Client: The site centres on a tyrosine ringed by binder side chains. The target is an HhH-GPD domain-containing protein from a viral metagenome, possibly a single domain of it: MTDTIICISKDYINADDLVGLQEYFADLQESEFSSEPSWDYIFQKVYLHACLKKRATTAEWLIETVFPKLGAIQQIALRQIFSYGKHLLNHTNI

The starting minibinder reads: SEEESEALLEEVIAEDTSEEELVRALRELKQRVGRFKEAFEEIMEHAREEGMSEEVVEDFRRMYRRALRFFRRFIRRLRRRIREARRRS

Computed backbone of the complex, before any changes:
Amino acid sequence: MTDTIICISKDYINADDLVGLQEYFADLQESEFSSEPSWDYIFQKVYLHACLKKRATTAEWLIETVFPKLGAIQQIALRQIFSYGKHLLNHTNI
Amino acid sequence: SEEESEALLEEVIAEDTSEEELVRALRELKQRVGRFKEAFEEIMEHAREEGMSEEVVEDFRRMYRRALRFFRRFIRRLRRRIREARRRS
């Protein structure tokens, strides 16, 4: 389930469809899972992908909406990737 | 922010936190460090594929080293708190 959520989220990001991604996550909040998804891993993969695809607004939305719902240890550790995300968003290919 | 991270850290290592909770936090933190290293490897692979300059690659390496220093400091504080909790038993 975790991998499926990541793949679908990346598809919305590839299409630059933030509204679609937001609606997808809203539907996930209403969903019942046989096993709880690894939300910290989902955030890590999806946020970095948004940065790689230069989707700054989507990356910011993920930090503002998804990141705060993670547990304390997860938030502390995952803040370390924000500098990577910012660098990816500002980088220009040679 | 760095201040938000410190506030959460102080909550995790509060004096009244049980040994069991501290051990669980240490285990979880070590797992997150592994996932962080995975993310770094993915970024470096991307950098190679995209032909990023050595200056950009070195920036990512510096960020990685800085994050590892933070993780080492956090782990040391958790281990110290675990030892303190054990002495109270």

Consultant: That is the target's Tyr84, on a largely helical surface facing the binder's three helices. Every structure and outcome here is computed, not measured. Mutated residues belong to the binder, and the residues they touch belong to the target.

Client: Phe71 rests on Ala77 and Gln80, Phe74 on Ile73 and Ile76. How does F71Q+F74M look for binding?

Consultant: Poor; predicted binding deteriorates. No reliable pose emerges. Removing both rings may strip too much nonpolar surface from this patch.

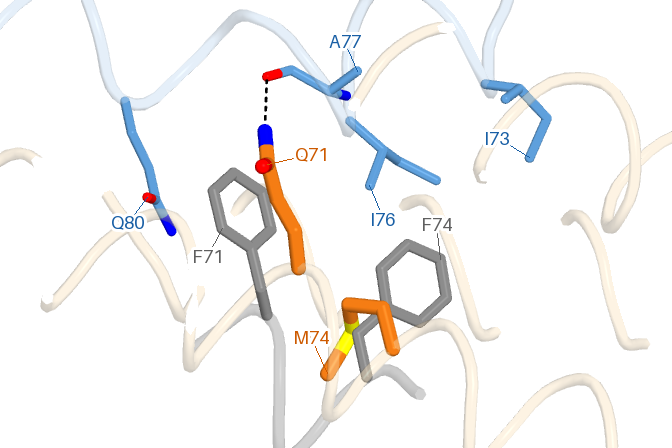
F71Q+F74M beside target Ile73, Ile76, Ala77 and Gln80, with old side chains gray, new ones orange and target residues blue. Only one of the repeated predictions is pictured each time, with dashes for its possible hydrogen bonds; the discussion ignores those that don't recur across predictions.

Client: Explain whether F74L alone, at that Ile73 and Ile76 contact, gains or loses affinity.

Consultant: It gains a great deal of predicted affinity and becomes the best design so far. Leu74 only grazes Ile76, while binder Arg32 settles against Asp40. A smaller side chain may ease the fit, though the contacts don't explain so large a gain.

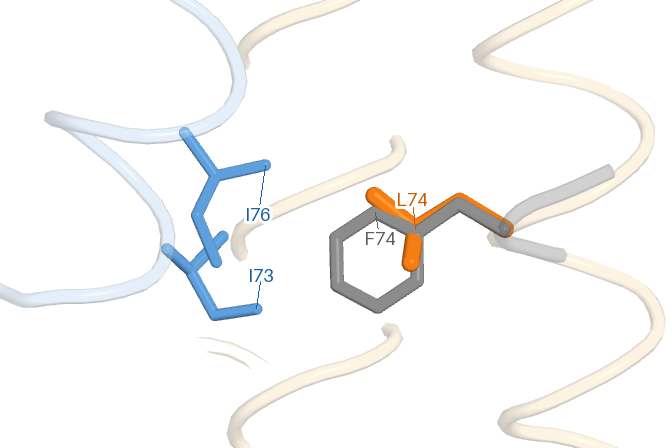
F74L with target Ile73 and Ile76.

Client: Glu4 pairs with Arg79, Glu38 brushes Tyr41, and Met63 lies across Ser83, Tyr84 and His87. How would you describe the impact of E4W+E38L+M63K?

Consultant: Strongly negative, most likely, with no dependable pose. Losing a salt bridge and pushing a charge against Tyr84 are both plausible causes.

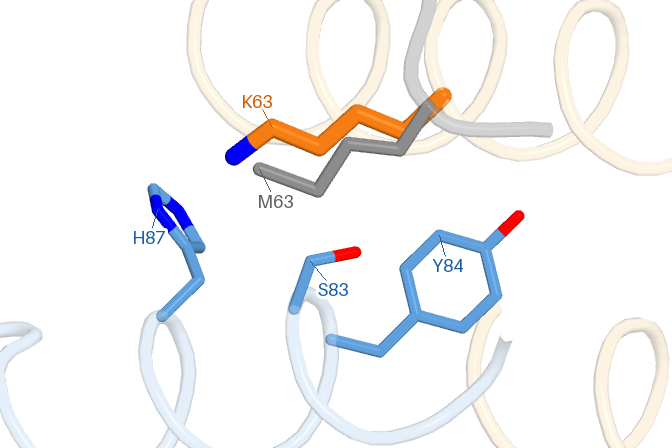
M63K with target Ser83, Tyr84 and His87.

Client: Val12 touches Ile73, and Phe71 still covers Ala77 and Gln80. Is V12L+F71T a stronger binder?

Consultant: No, it's predicted to be much weaker. Leu12 reaches Ala72 as well as Ile73, but Thr71 makes no lasting contact, and binder Phe36 leaves Gln80 and Tyr84. Threonine is probably too short to replace the ring.

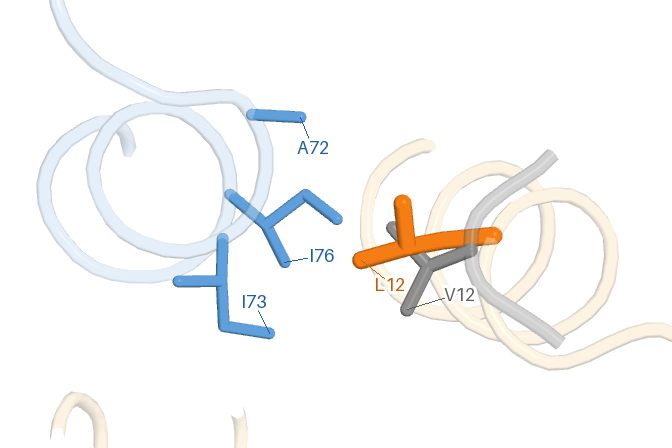
V12L with target Ala72, Ile73 and Ile76.

Client: Glu4 has its Arg79 salt bridge, and Glu28 skims Ile73. Would E4F+E28Q compromise the binder's hold?

Consultant: Yes, likely severely. Phe4 hardly meets Arg79, Gln28 still skims Ile73, and binder Val12 slips from Ile73 to Ala72. The lost charge pairing may contribute.

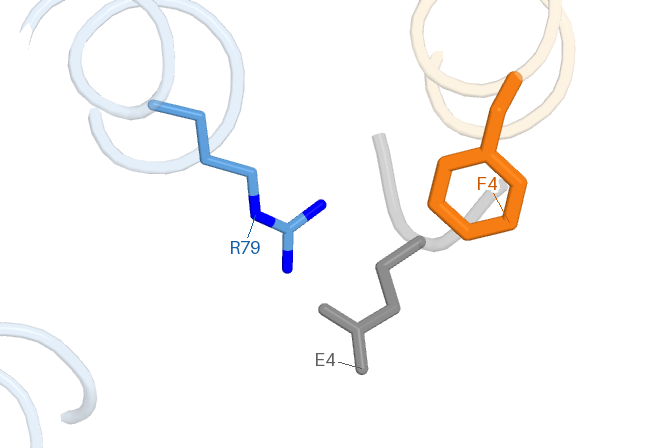
E4F with target Arg79, the old binder laid onto the new pose.

Client: Leu8 sits against Gln75 and Ile76, and Glu38 brushes Tyr41. Is binding gained or reduced with L8K+E38R?

Consultant: Sharply reduced, by prediction, and the pose is uncertain. Lysine probably suits the nonpolar Ile76 poorly, although the charge reversal at 38 could also matter.

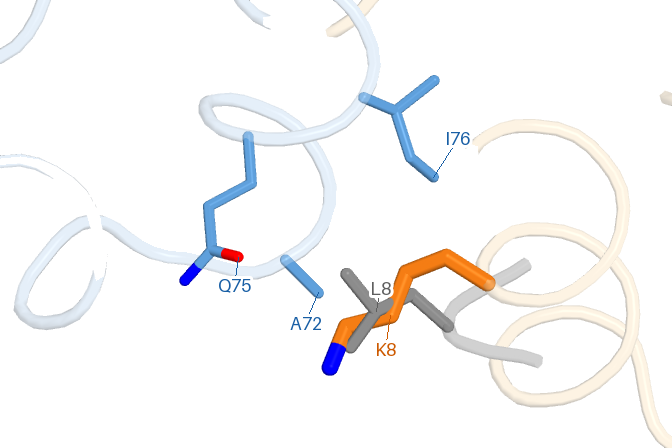
L8K with target Ala72, Gln75 and Ile76.

Client: Ser1 grazes Arg79, Leu8 meets Gln75 and Ile76, and Leu29 meets Ile73. How does S1E+L8I+L29Q look?

Consultant: Very poor; modelled binding deteriorates, again without a trustworthy pose. Glutamine puts a polar group by Ile73, and isoleucine's branching may fit differently from leucine's, but the effects can't be separated.

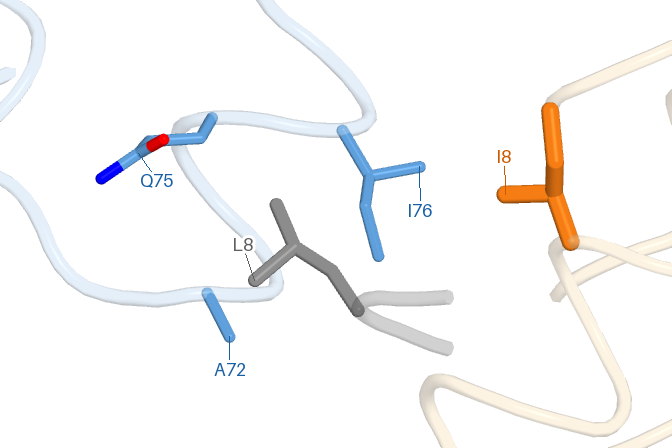
L8I with target Ala72, Gln75 and Ile76, the variant laid onto the earlier design's pose.

Client: Ala25 touches Ile73, and Met52, in a loop, touches His91. Does A25W+M52T gain or lose affinity?

Consultant: It loses much of its predicted affinity. Trp25 stays on Ile73, Thr52 moves to Asn93, and the bridge from binder Glu4 to Arg79 breaks. The bulky tryptophan may shift the helices.

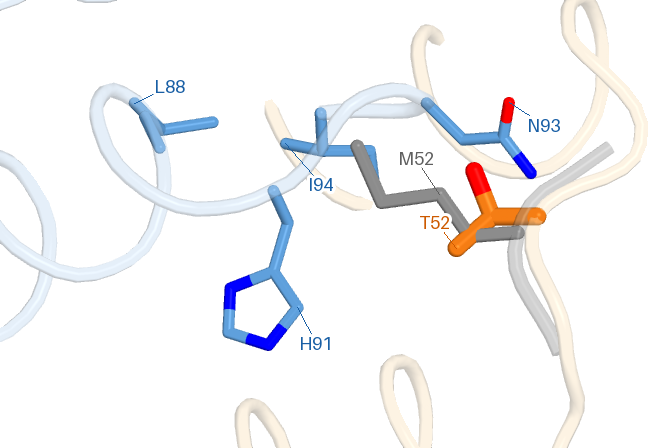
M52T with target Leu88, His91, Asn93 and Ile94.

Client: Arg35 bridges to Asp40, rests on Tyr41 and makes a backbone hydrogen bond with Gln44; Tyr64 barely reaches Tyr84. What is the impact of R35Y+Y64H?

Consultant: Positive, most likely, and this is now the best design so far. Tyr35 keeps the Tyr41 and Gln44 contacts but not the bridge. His64 hydrogen-bonds to Tyr84, as binder Asp59 now does to His87. Those bonds may account for the gain.

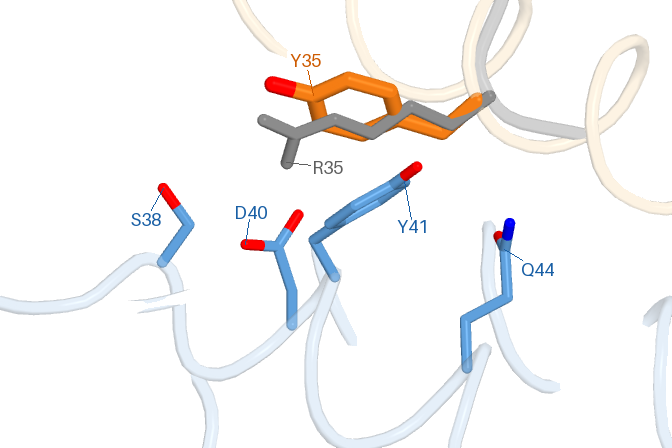
R35Y with target Ser38, Asp40, Tyr41 and Gln44.

Client: Glu38 now hydrogen-bonds to Tyr41 and His64 to Tyr84, while Glu50 brushes Asn93. Is E38W+E50R+H64F stronger?

Consultant: No, it's computed to be far weaker. Trp38 lies on Tyr41, Arg50 on Asn93, and Phe64 has only a backbone bond with Tyr84. Binder Met52 leaves His91. The added bulk apparently fails to replace the polar contacts.

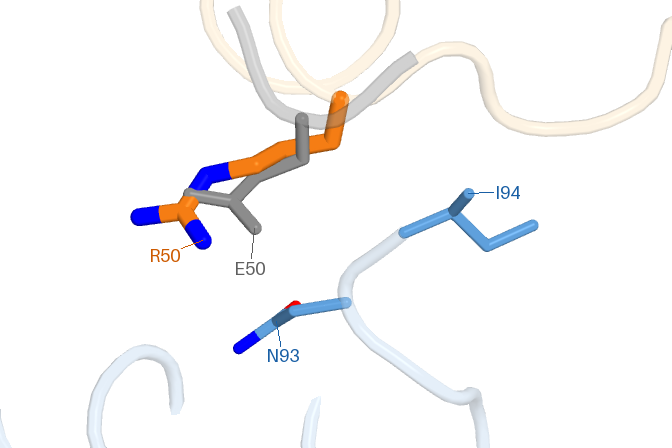
E50R with target Asn93 and Ile94.

Client: Ser5 skims Ile76, Arg79 and Gln80, Tyr35 meets Tyr41 and Gln44, and Leu74 grazes Ile76. Would S5E+Y35F+L74F compromise the hold?

Consultant: Unlikely; the predicted hold stays about the same, so nothing carries forward. Glu5 hydrogen-bonds to Gln80, Phe35 keeps the tyrosine's contacts, and Phe74 covers Ile73 and Ile76 again. Gains may offset a cost at 74, or leucine's advantage may depend on context.

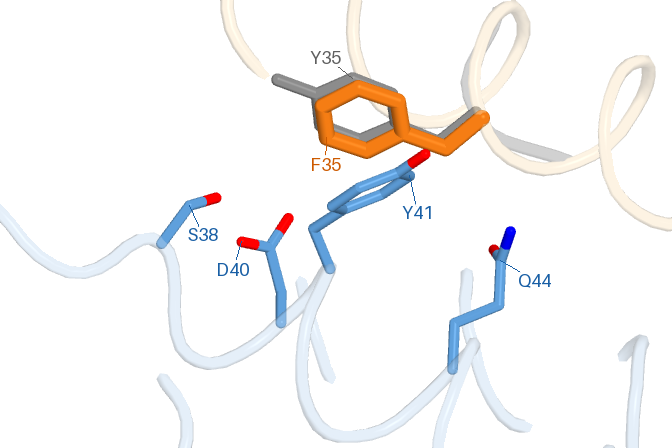
Y35F with target Ser38, Asp40, Tyr41 and Gln44.

Client: Leu9 touches Ile76, Tyr35 touches Tyr41 and Gln44, and Ala67 touches Gln80. Is binding gained or reduced with L9I+Y35R+A67G?

Consultant: Gained, in the prediction, making this the best design so far. Ile9 and Arg35 keep those contacts, while Gly67 hardly touches Gln80. Binder Phe40 regains Tyr84 and Phe70 regains Ile76, suggesting closer seating, though no single mutation can be credited.

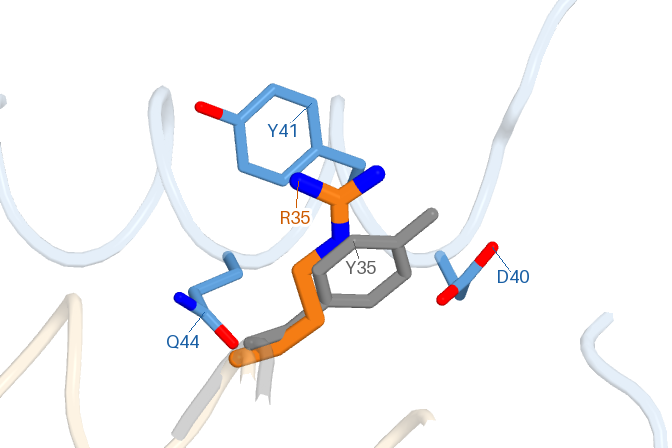
Y35R with target Asp40, Tyr41 and Gln44.

Client: Arg32 bridges to Asp40, hydrogen-bonds to Gln44 and lies along Gln74, Ala77 and Leu78. Phe36 contacts Gln80, Ile81 and Tyr84. How does R32Y+F36L look?

Consultant: Very poor; predicted binding falls steeply. Tyr32 keeps Ala77 and Leu78 and bonds to Ala77's backbone, but loses Asp40 and Gln44. Leu36 retains only Gln80. Both the charge and the ring's reach probably matter.

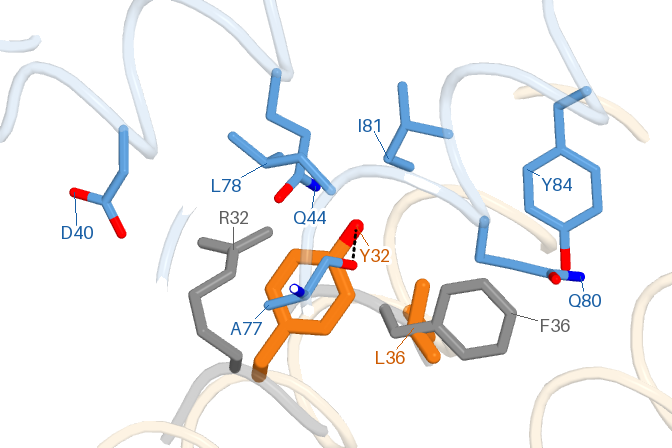
R32Y+F36L with target Asp40, Gln44, Ala77, Leu78, Gln80, Ile81 and Tyr84.

Client: Glu50 brushes Asn93, and Phe71 spans Ala77 and Gln80. Does E50D+F71M gain or lose affinity?

Consultant: It loses predicted affinity. Asp50 remains marginal, and Met71 keeps Ala77 but misses Gln80. Every variant replacing Phe71 fares worse, hinting that its flat ring matters, though each carries another mutation.

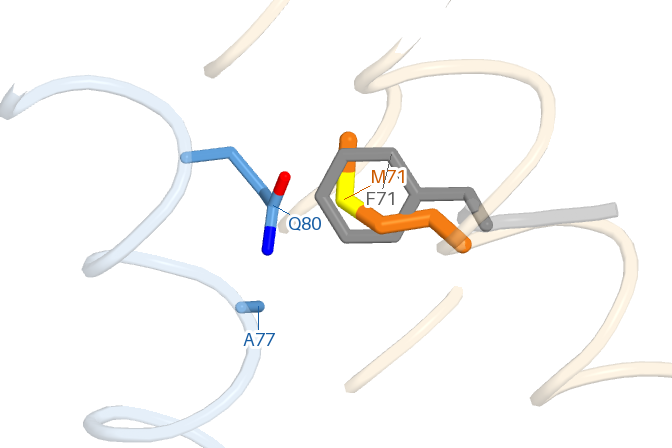
F71M with target Ala77 and Gln80.

Client: Ala25 meets Ile73, Arg35 meets Tyr41 and Gln44, and Phe60 meets Tyr84, His87 and Leu88. How would you describe A25F+R35E+F60V?

Consultant: Negative for binding, most likely. Phe25 and Glu35 keep those contacts, but Glu35 brings a like charge near Asp40, and Val60 reaches only Tyr84. Repulsion and lost packing could each contribute.

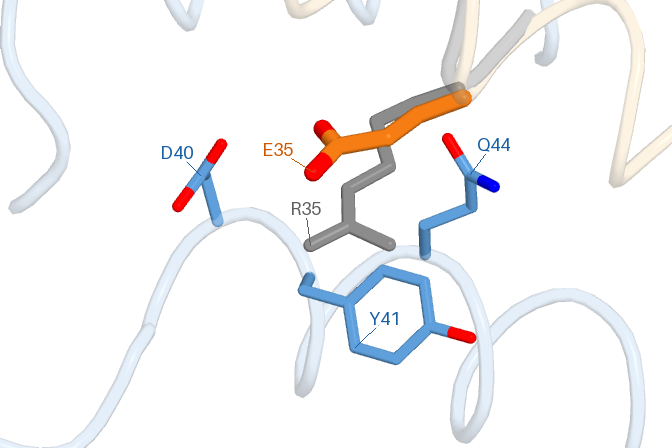
R35E with target Asp40, Tyr41 and Gln44.

Client: Ala39 lightly touches Gln44 and Leu48. Is A39N a stronger binder?

Consultant: No, it's predicted to be weaker. Asn39 presses on both and hydrogen-bonds to Gln44, but binder Arg35 loses its backbone bond there, and binder Glu28 comes near the like-charged Asp40. The larger side chain seems to disturb more than it adds.

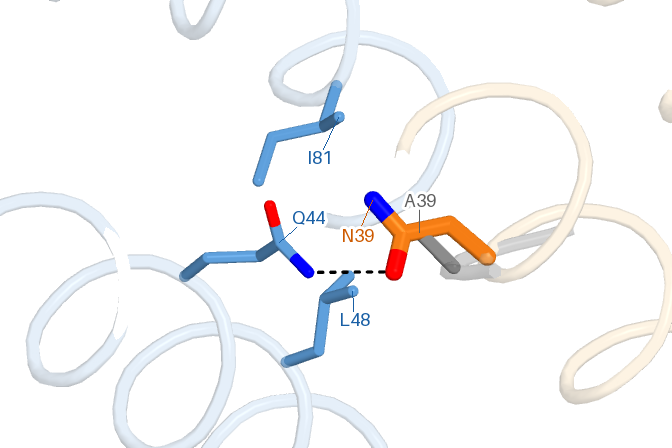
A39N with target Gln44, Leu48 and Ile81.

Client: Phe60 spans Tyr84, His87 and Leu88, and Phe70 spans Ile76 and Gln80. Would F60I+F70V compromise the hold?

Consultant: Yes, likely compromising it. Ile60 loses Leu88 and Val70 loses Ile76. These shorter, branched side chains probably can't cover the nonpolar surface that the rings do.

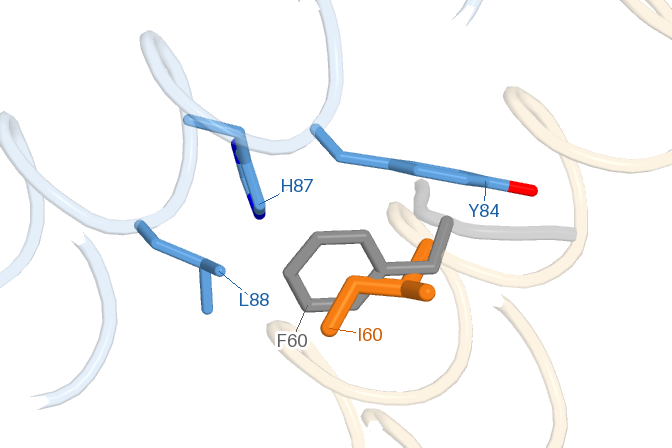
F60I with target Tyr84, His87 and Leu88.

Client: Arg35 contacts Tyr41 and Gln44, Met52 contacts His91, and His64 bonds to Tyr84. Is binding gained or reduced with R35W+M52L+H64R?

Consultant: Neither; predicted binding is about unchanged, and the variant isn't kept. Trp35 and Leu52 preserve their contacts, while Arg64 only grazes Tyr84. The histidine's bond thus looks dispensable, at least in this combination.

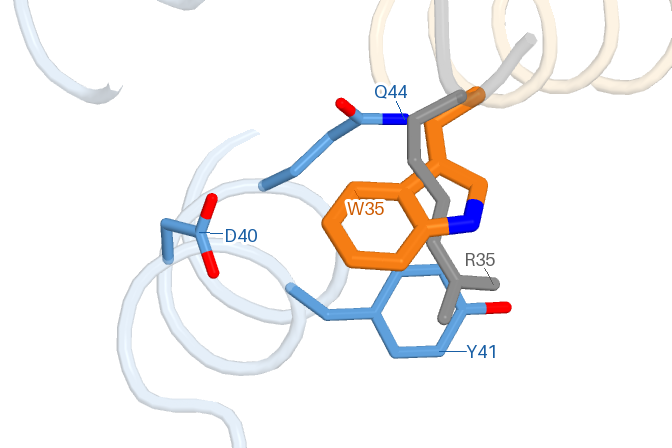
R35W with target Asp40, Tyr41 and Gln44.

Client: Val12 rests on Ile73, and Glu50 brushes Asn93. How does V12E+E50N look?

Consultant: Poor; computed binding deteriorates. Glu12 meets Ala72 instead of Ile73, Asn50 stays marginal, and binder Ala25 also leaves Ile73. A carboxylate is probably a poor partner for that isoleucine.

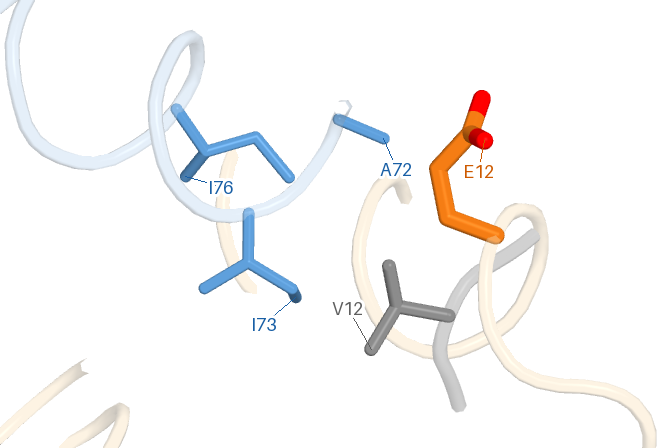
V12E with target Ala72, Ile73 and Ile76.

Client: Which design is best overall?

Consultant: The one carrying L9I+Y64H+A67G+F74L, with position 35 back to arginine. Its interface is confidently modelled, and it is predicted to bind far better than the start: SEEESEALIEEVIAEDTSEEELVRALRELKQRVGRFKEAFEEIMEHAREEGMSEEVVEDFRRMHRRGLRFFRRLIRRLRRRIREARRRS

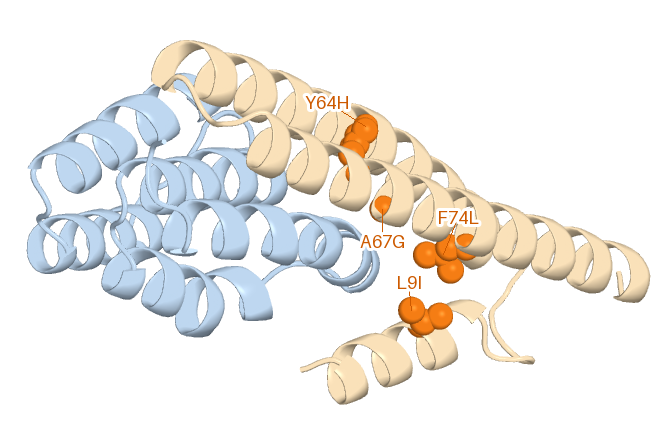
The final complex, target pale blue and binder pale orange, with side chains that differ from the start as orange spheres.

Client: What does this target want from a binder?

Consultant: The predictions favor broad nonpolar coverage, with the caveat that most variants change several positions together. Binder Phe36, Phe40, Ile43, Phe60 and Met63 surround the target's Tyr84, while Phe70 and Phe71 flank its Gln80. Binder Leu8, Ile9, Val12 and Ala25 cover the target's Ile73 and Ile76. On the polar side, binder Arg32 pairs with Asp40 and Gln44, Glu42 with Lys45, and Asp59 with His87.

Within the binder, the predictions favor leucine at 74 and alanine at 39, and accept arginine or an aromatic at 35, histidine at 64 and glycine at 67. They argue against shrinking the rings at 36, 60, 70 and 71, adding bulk at 25, charging 8, 12 or 63, replacing Glu4 with an aromatic, or placing an acid near the target's Asp40. An extra contact is not favored when it displaces those already there.